Student: The target is a fucosyltransferase from Schistosomatidae.

Target sequence: MKHHGPETRYPLPSRNFATGKSKKVAWFVSNCIPKSPRMQYAKELSRYIPLDIYGQCGTLSCPKYNPTFTSSDSCLKMIRENYKFYLSFENSLCSEYITEKLYKNSLKNDLLPIVMGASIEEYERVAPPYSFIHVDQFESPGKLADYLKYLDKNDTAYNEYFAWHGHGIIHDYDAQPQCAMCLLGHTSHSFGPYWVPRVARWWNDGCNGRKLRWNP

Starting binder sequence: MTEREIKIMVESERYKKMYKRMKKFVKEEIKELEKEEGKLSEKEIKEITKDYNEAFFEIMAENFGYVEPIN

A model of the two together, with the target as the first chain:
Amino acid sequence: MKHHGPETRYPLPSRNFATGKSKKVAWFVSNCIPKSPRMQYAKELSRYIPLDIYGQCGTLSCPKYNPTFTSSDSCLKMIRENYKFYLSFENSLCSEYITEKLYKNSLKNDLLPIVMGASIEEYERVAPPYSFIHVDQFESPGKLADYLKYLDKNDTAYNEYFAWHGHGIIHDYDAQPQCAMCLLGHTSHSFGPYWVPRVARWWNDGCNGRKLRWNP
Amino acid sequence: MTEREIKIMVESERYKKMYKRMKKFVKEEIKELEKEEGKLSEKEIKEITKDYNEAFFEIMAENFGYVEPIN
């Protein structure tokens, strides 16, 4: 199985990150009709490897999941302890469109992120070396699944994606009670704050899409 | 966010690229608003632009991360 190469300079971690993780791929998702083809990709991927989808777009639920306040989230603890891989799939395929789920749900949660959104090079600039798998490294979900199955059976190869541990600190935004997205819709009728819902929409929808390597 | 974290974010290539796109979006939003409200003064445009930039900053902050090497 071909992977994206040995780009890390660090030795294997002393901890085995595969220990106790009997499940494969987890995903929290509530927007089922995004501009990106992530739902189609996930559906095809699930034909080849177990994929547990939590939220409105899947068959599983974790009611206490809060994407804004994740540091003590029991749902994040549950996936950290039980899953090897996480889908960090964005709503849009846009240059530089990378959201907090890369950091909070996977990189800072002992899971190997599988990413879709920005380009490979754009993710490389904001993530530790050799820390993620990008869908465009593979021509299809089936080929990605072959690689994930290889990692699932080879703890050494899986742990190489965690070699950055102890060699860098991930800094990310620590959400506060007041945020612009929280005021969406409440203020749409005034000249003053009407831009809040428009900026939120622009962020979620408003760029020219990139195309996936995979052509379903 | 600390002052250091803010500086790292706003000086990043990612932030600069997204800010350029936001400036284009704001120009389009102002044009649409002028169709409904009539021509806006320079002061009104500056205030609207400032408010869009503040919302942009918050969105970028919520989705920004970076790696600090330990050596």

Tutor: All structures and effects on binding here are computed predictions, not measurements.

Student: What does Y66K in the binder do to affinity for the target?

Tutor: It is predicted to reduce it sharply. Tyr66 sits in a binder strand, pairing its backbone with the target's His171 and packing against that residue. With lysine, no reliable binding pose emerges. Lysine could offer the same backbone bond, so losing the ring or adding a charge is the likelier cause. The starting design stays.

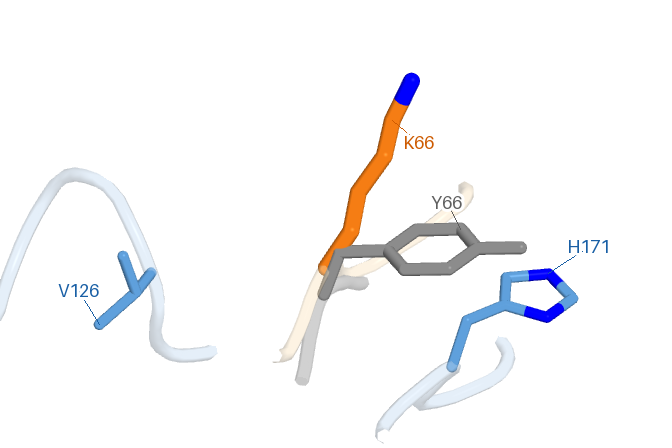
Y66K near target Val126 and His171, with the old side chain gray, the new one orange and target residues blue. In every panel, a dashed line is a polar contact in that particular model; the description keeps to bonds found in a majority of the models.

Student: Evaluate the effect of F25Y, E29D and N63L together.

Tutor: Predicted affinity falls steeply, and the variant is dropped. In the binder's second helix, Phe25 rests against target Arg198, Val199 and Trp202, while Glu29 forms a salt bridge with Arg198. In its third, Asn63 hydrogen-bonds to the backbone of target Glu100. Leucine's side chain cannot make that bond, and aspartate has less reach than glutamate, but the effects cannot be separated.

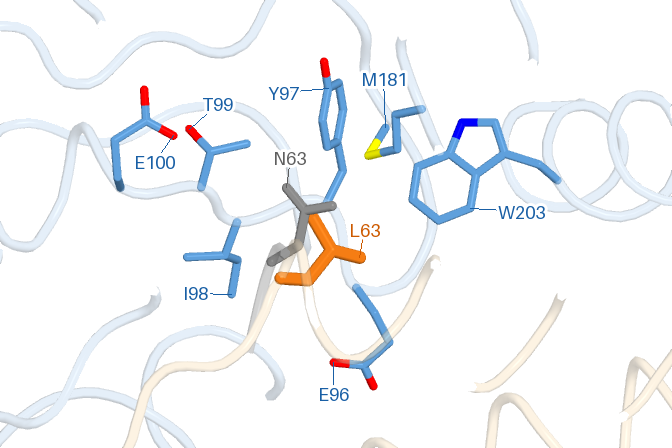
N63L beside target Thr99, Glu100 and Trp203.

Student: How would you characterise the impact of L33F on the bound state?

Tutor: The modelled bound state is about as stable as before. This second-helix position keeps touching target Tyr194 and trades Phe191 for Trp195. The larger ring seems to redistribute packing without improving it, so leucine stays.

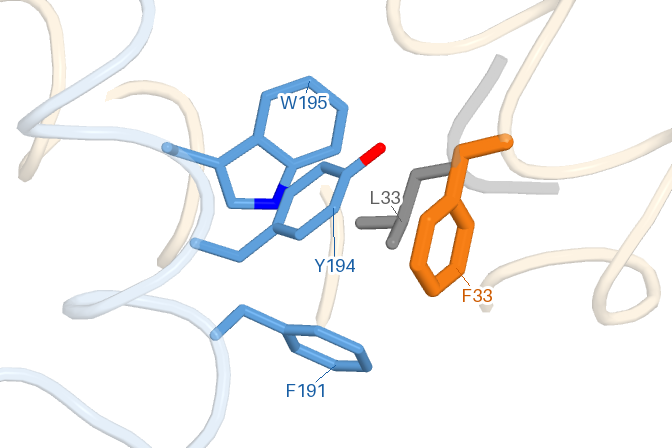
L33F with target Phe191, Tyr194 and Trp195.

Student: What do F56G, N63I and F64L do to affinity?

Tutor: They greatly reduce it in the prediction and are discarded. Glycine removes the binder ring lying against target Trp202 and may loosen the third helix. Isoleucine lacks the amide that bonds to target Glu100, while binder Phe64 only grazes the target to begin with. Any of the three could contribute.

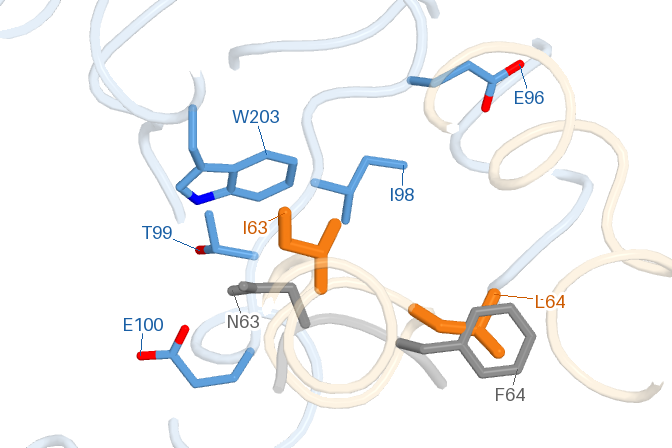
N63I and F64L, laid onto the earlier pose, near target Thr99, Glu100 and Trp203.

Student: Evaluate R14K, F56L and I70M.

Tutor: Computed affinity decreases greatly, so none is kept. Binder Arg14 hydrogen-bonds to the backbones of target Glu96 and Ile98, which lysine may bridge less well. Binder Phe56 meets target Trp202, and binder Ile70 lies along target Gly166 to Ile169. Each substitution looks conservative, yet together they leave no dependable pose.

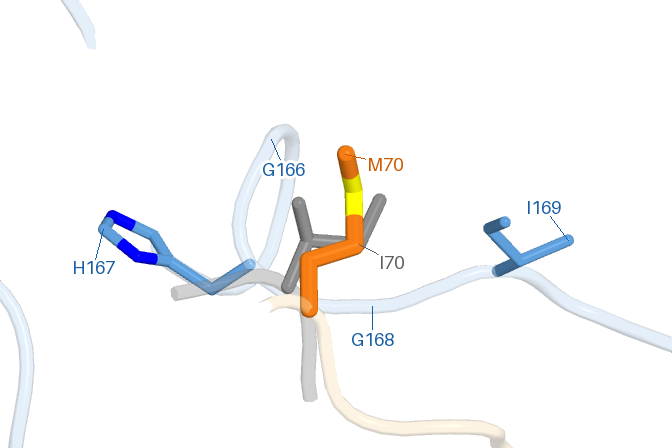
I70M alongside target Gly166, His167, Gly168 and Ile169.

Student: How does V67F affect the bound state?

Tutor: It is predicted to stabilise it. In the binder's strand, valine touches target Ala127 and Pro128, whereas phenylalanine reaches Pro128, Pro129, Trp164, Gly168 and Ile169. The ring probably fills a nonpolar patch that valine is too short to cover. This becomes the best design so far.

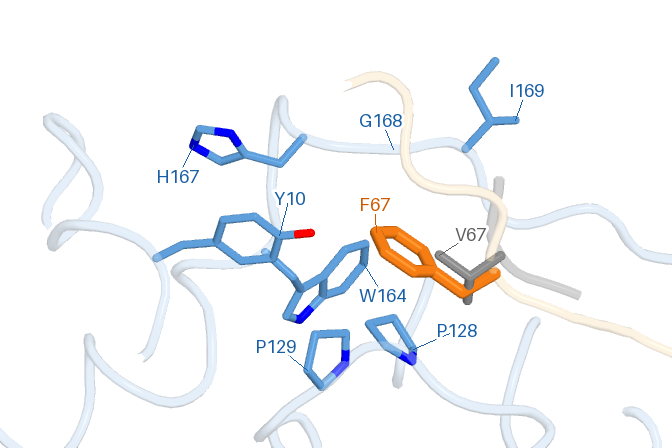
V67F among target Pro128, Pro129, Trp164 and Ile169.

Student: What do R21N, F67L and P69D do to affinity?

Tutor: They lower predicted affinity drastically and are not retained. Binder Arg21 bonds to the backbone of target Ser95, which asparagine may not reach. Leucine gives up the ring against target Trp164, and aspartate adds charge where binder Pro69 hardly meets the target. With no trustworthy pose, these remain possibilities.

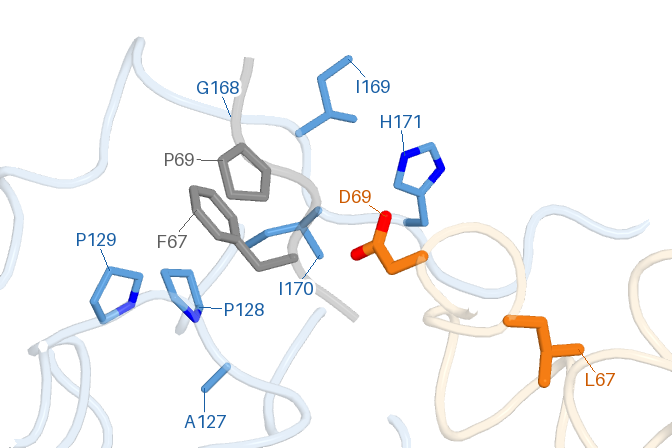
F67L and P69D, laid onto the earlier pose, near target Pro128, Pro129 and Ile169.

Student: Evaluate the effect of E58Y on affinity.

Tutor: No discernible effect is predicted. Glu58, in the binder's third helix, hydrogen-bonds to target Tyr173 and touches Leu184. Tyrosine keeps only the Leu184 contact, suggesting that the bond contributes little or is compensated for. Glutamate stays.

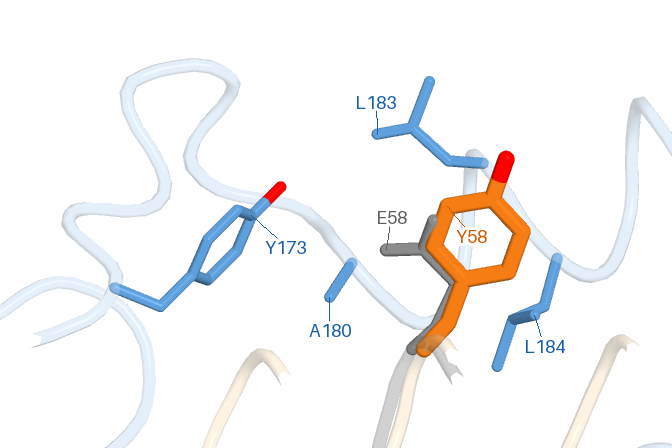
E58Y near target Tyr173 and Leu184.

Student: How would you characterise the impact of I48V?

Tutor: The modelled bound state is destabilised. Ile48, in the binder's third helix, packs against target Phe191 and Trp195, while valine merely brushes Tyr194. Being one carbon smaller seems to cost that packing, though distant contacts also shift. Isoleucine stays.

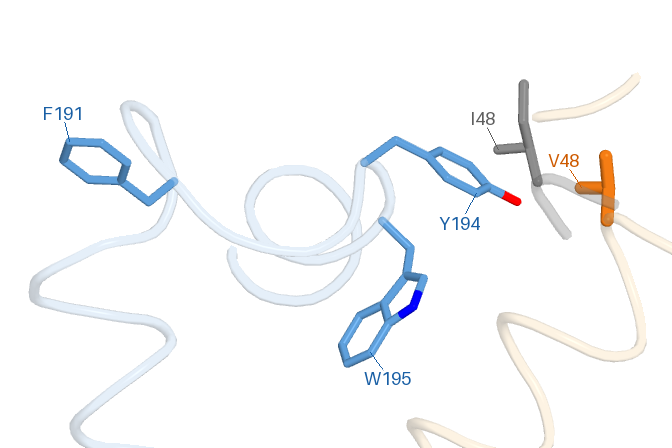
I48V with target Phe191, Tyr194 and Trp195.

Student: What do M22W, G65K and F67S do to affinity?

Tutor: They are expected to reduce it severely, and the variant is set aside. Serine removes the binder's ring from the patch around target Trp164, a plausible cause. But tryptophan might also crowd target Val199 and Trp202, and lysine adds bulk and charge where binder Gly65 bonds through its backbone to target Tyr103.

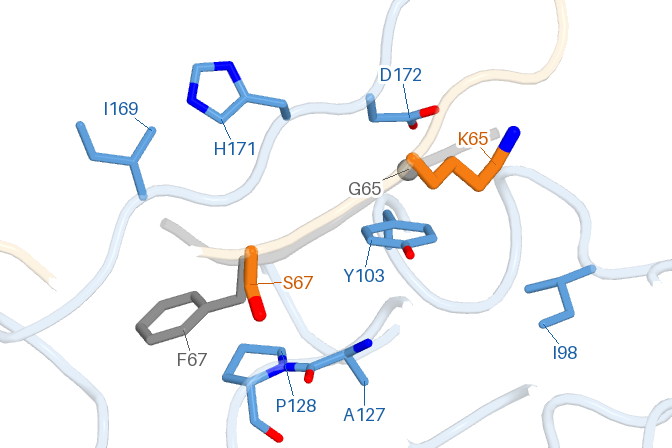
F67S and G65K near target Tyr103, Pro128 and Ile169.

Student: Evaluate the effect of G65I.

Tutor: Predicted affinity increases. In this binder loop, glycine offers only its backbone bond to target Tyr103. Isoleucine instead nestles against target Leu102, Tyr103, Val126 and Ile170, probably burying nonpolar surface that glycine leaves uncovered. It joins V67F in the best design so far.

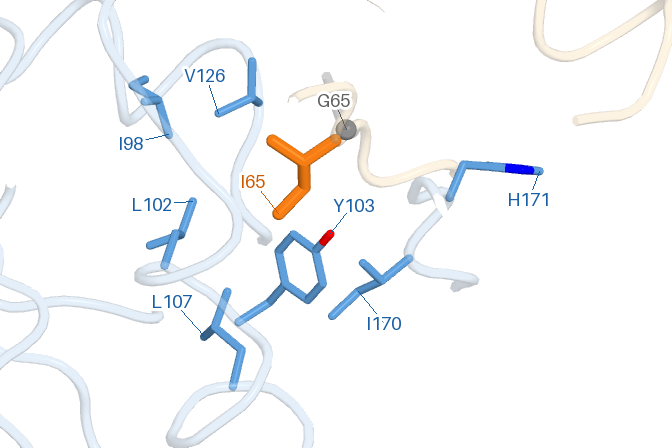
G65I among target Leu102, Tyr103, Val126 and Ile170.

Student: How do M22F, E37L and D51Y affect the bound state?

Tutor: Its computed stability is essentially unaltered. Binder position 22 still touches target Val199 and Trp202, position 51 still touches target Trp195, and position 37 makes no lasting contact either way. The larger rings find no new partners, and the variant is not adopted.

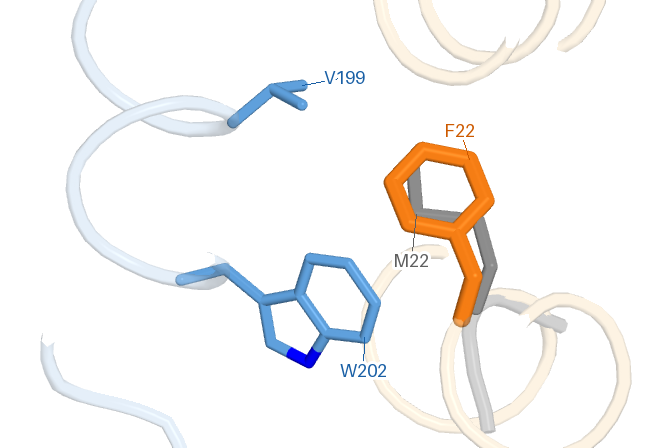
M22F beside target Val199 and Trp202.

Student: What do M22F, D51N and Y66H do to affinity?

Tutor: They raise it in the prediction, and all three enter the best design so far. Binder Phe22 keeps methionine's partners, and binder His66 preserves the pairing and packing with target His171. Binder Asn51 adds a hydrogen bond from its backbone to target Trp195. That bond may help, but contacts change elsewhere too, and no substitution can take sole credit.

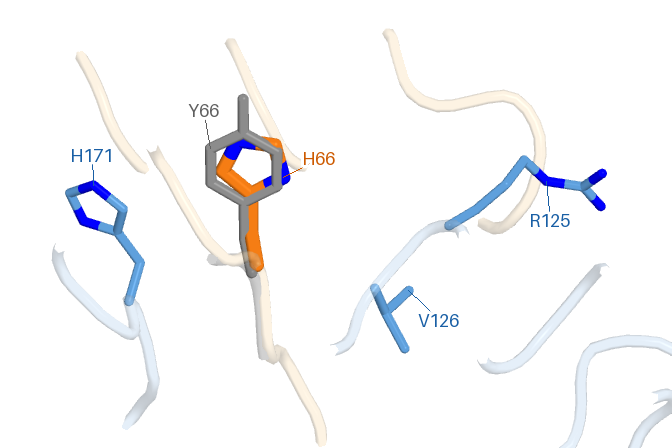
Y66H near target Arg125, Val126 and His171.

Student: Evaluate K17G, E29D and Y52M.

Tutor: Modelled affinity decreases sharply, so none is carried forward. Binder Lys17 and Glu29 form salt bridges with target Glu96 and Arg198 respectively, and binder Tyr52 lies against target Tyr194, Trp195 and Val199. The variant has no convincing pose, perhaps because it removes one charge, shortens the reach of another and loses a ring all at once.

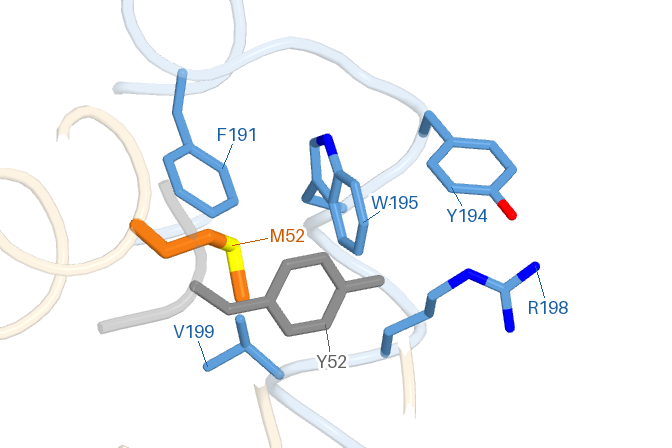
Y52M with target Tyr194, Trp195 and Val199.

Student: How would you characterise the impact of I65Y?

Tutor: The bound state is predicted to be destabilised. Tyrosine keeps contact with target Tyr103 but leaves Leu102, Val126 and Ile170 for the acidic Glu100 and Asp172. Its long, flat side chain apparently fits the nonpolar recess less well, so isoleucine stays.

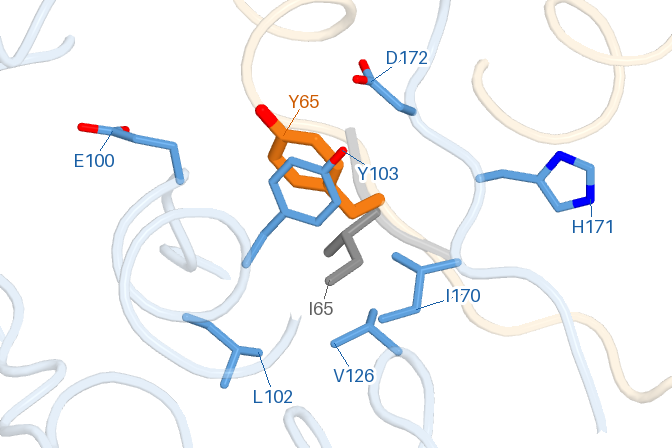
I65Y among target Glu100, Leu102, Tyr103 and Asp172.

Student: What do N63F, F67I and E68S do to affinity?

Tutor: They cut predicted affinity heavily and are rejected. The binder loses the amide that bonds to target Glu100, the ring that reaches target Trp164, and the glutamate that hydrogen-bonds to target His171. Which loss matters most is unresolved.

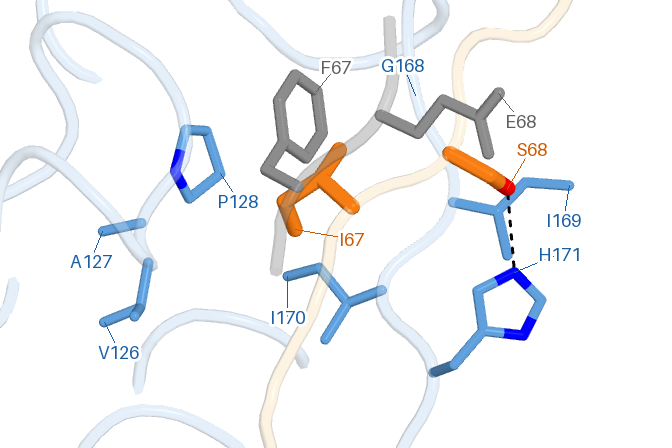
F67I and E68S near target Pro128, Ile169 and His171.

Student: Evaluate the effect of I70L.

Tutor: Computed affinity shows no discernible change. This binder loop residue keeps its backbone pairing and packing with target His167 and loses only its contact with Gly168. The backbone may matter more here than side-chain branching. Isoleucine stays.

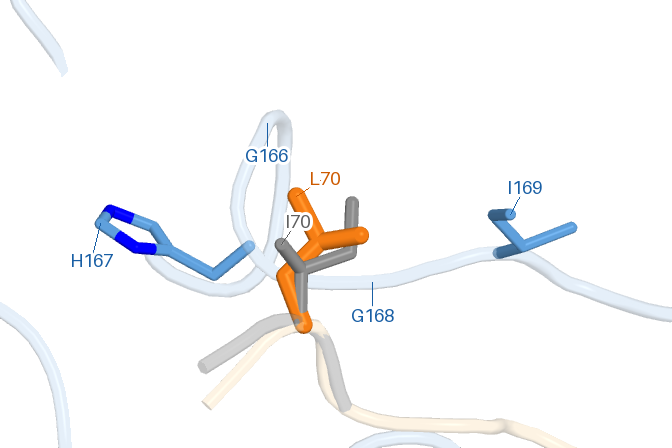
I70L beside target His167 and Gly168.

Student: How does N51Q affect the bound state?

Tutor: It destabilises the modelled complex. Glutamine still leans on target Trp195, but the bond from the binder's backbone disappears. The extra methylene may shift the local fit, so asparagine stays.

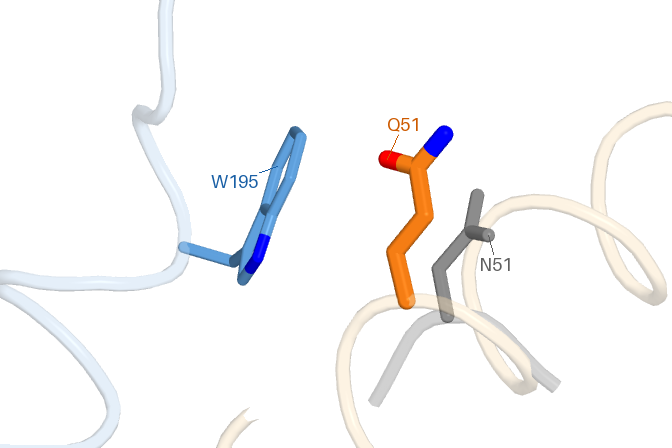
N51Q beside target Trp195.

Student: Which design is best overall?

Tutor: The one carrying M22F, D51N, G65I, Y66H and V67F. It is predicted to bind far better than the start, with a confidently modelled interface.

Its sequence: MTEREIKIMVESERYKKMYKRFKKFVKEEIKELEKEEGKLSEKEIKEITKNYNEAFFEIMAENFIHFEPIN

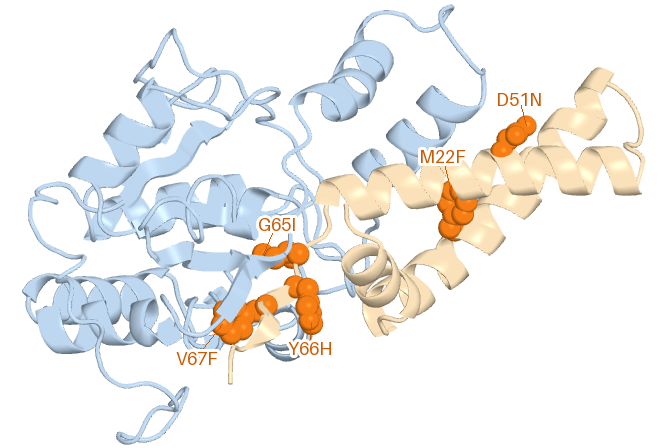
The whole final complex, with the target pale blue, the binder pale orange and side chains that differ from the start as orange spheres.

Student: What does this target want from a binder?

Tutor: The predictions favor a binder strand whose backbone pairs with target Ile169 and His171, supported by well-fitted nonpolar side chains. The clearest gains are isoleucine at binder position 65, against target Leu102, Val126 and Ile170, and phenylalanine at 67, against target Pro128, Pro129 and Trp164. Between them, position 66 appears to prefer a ring, either tyrosine or histidine.

On the binder's helices, the favored design covers the target surface from Tyr194 to Trp203 with Phe22, Phe25, Tyr52, Phe56 and Ile59. Binder Arg14, Arg21 and Asn63 bond to the target's backbone, while Lys17 and Glu29 supply salt bridges. None of these is substituted alone, so their individual importance is less certain.

The predictions argue against lysine at binder position 66, tyrosine at 65, valine at 48 and glutamine at 51. Every variant replacing binder Asn63 or Phe67 also fares far worse, though always alongside other substitutions. Added bulk seems to help where it fits uncovered nonpolar surface, and to do little where it merely keeps or swaps existing contacts.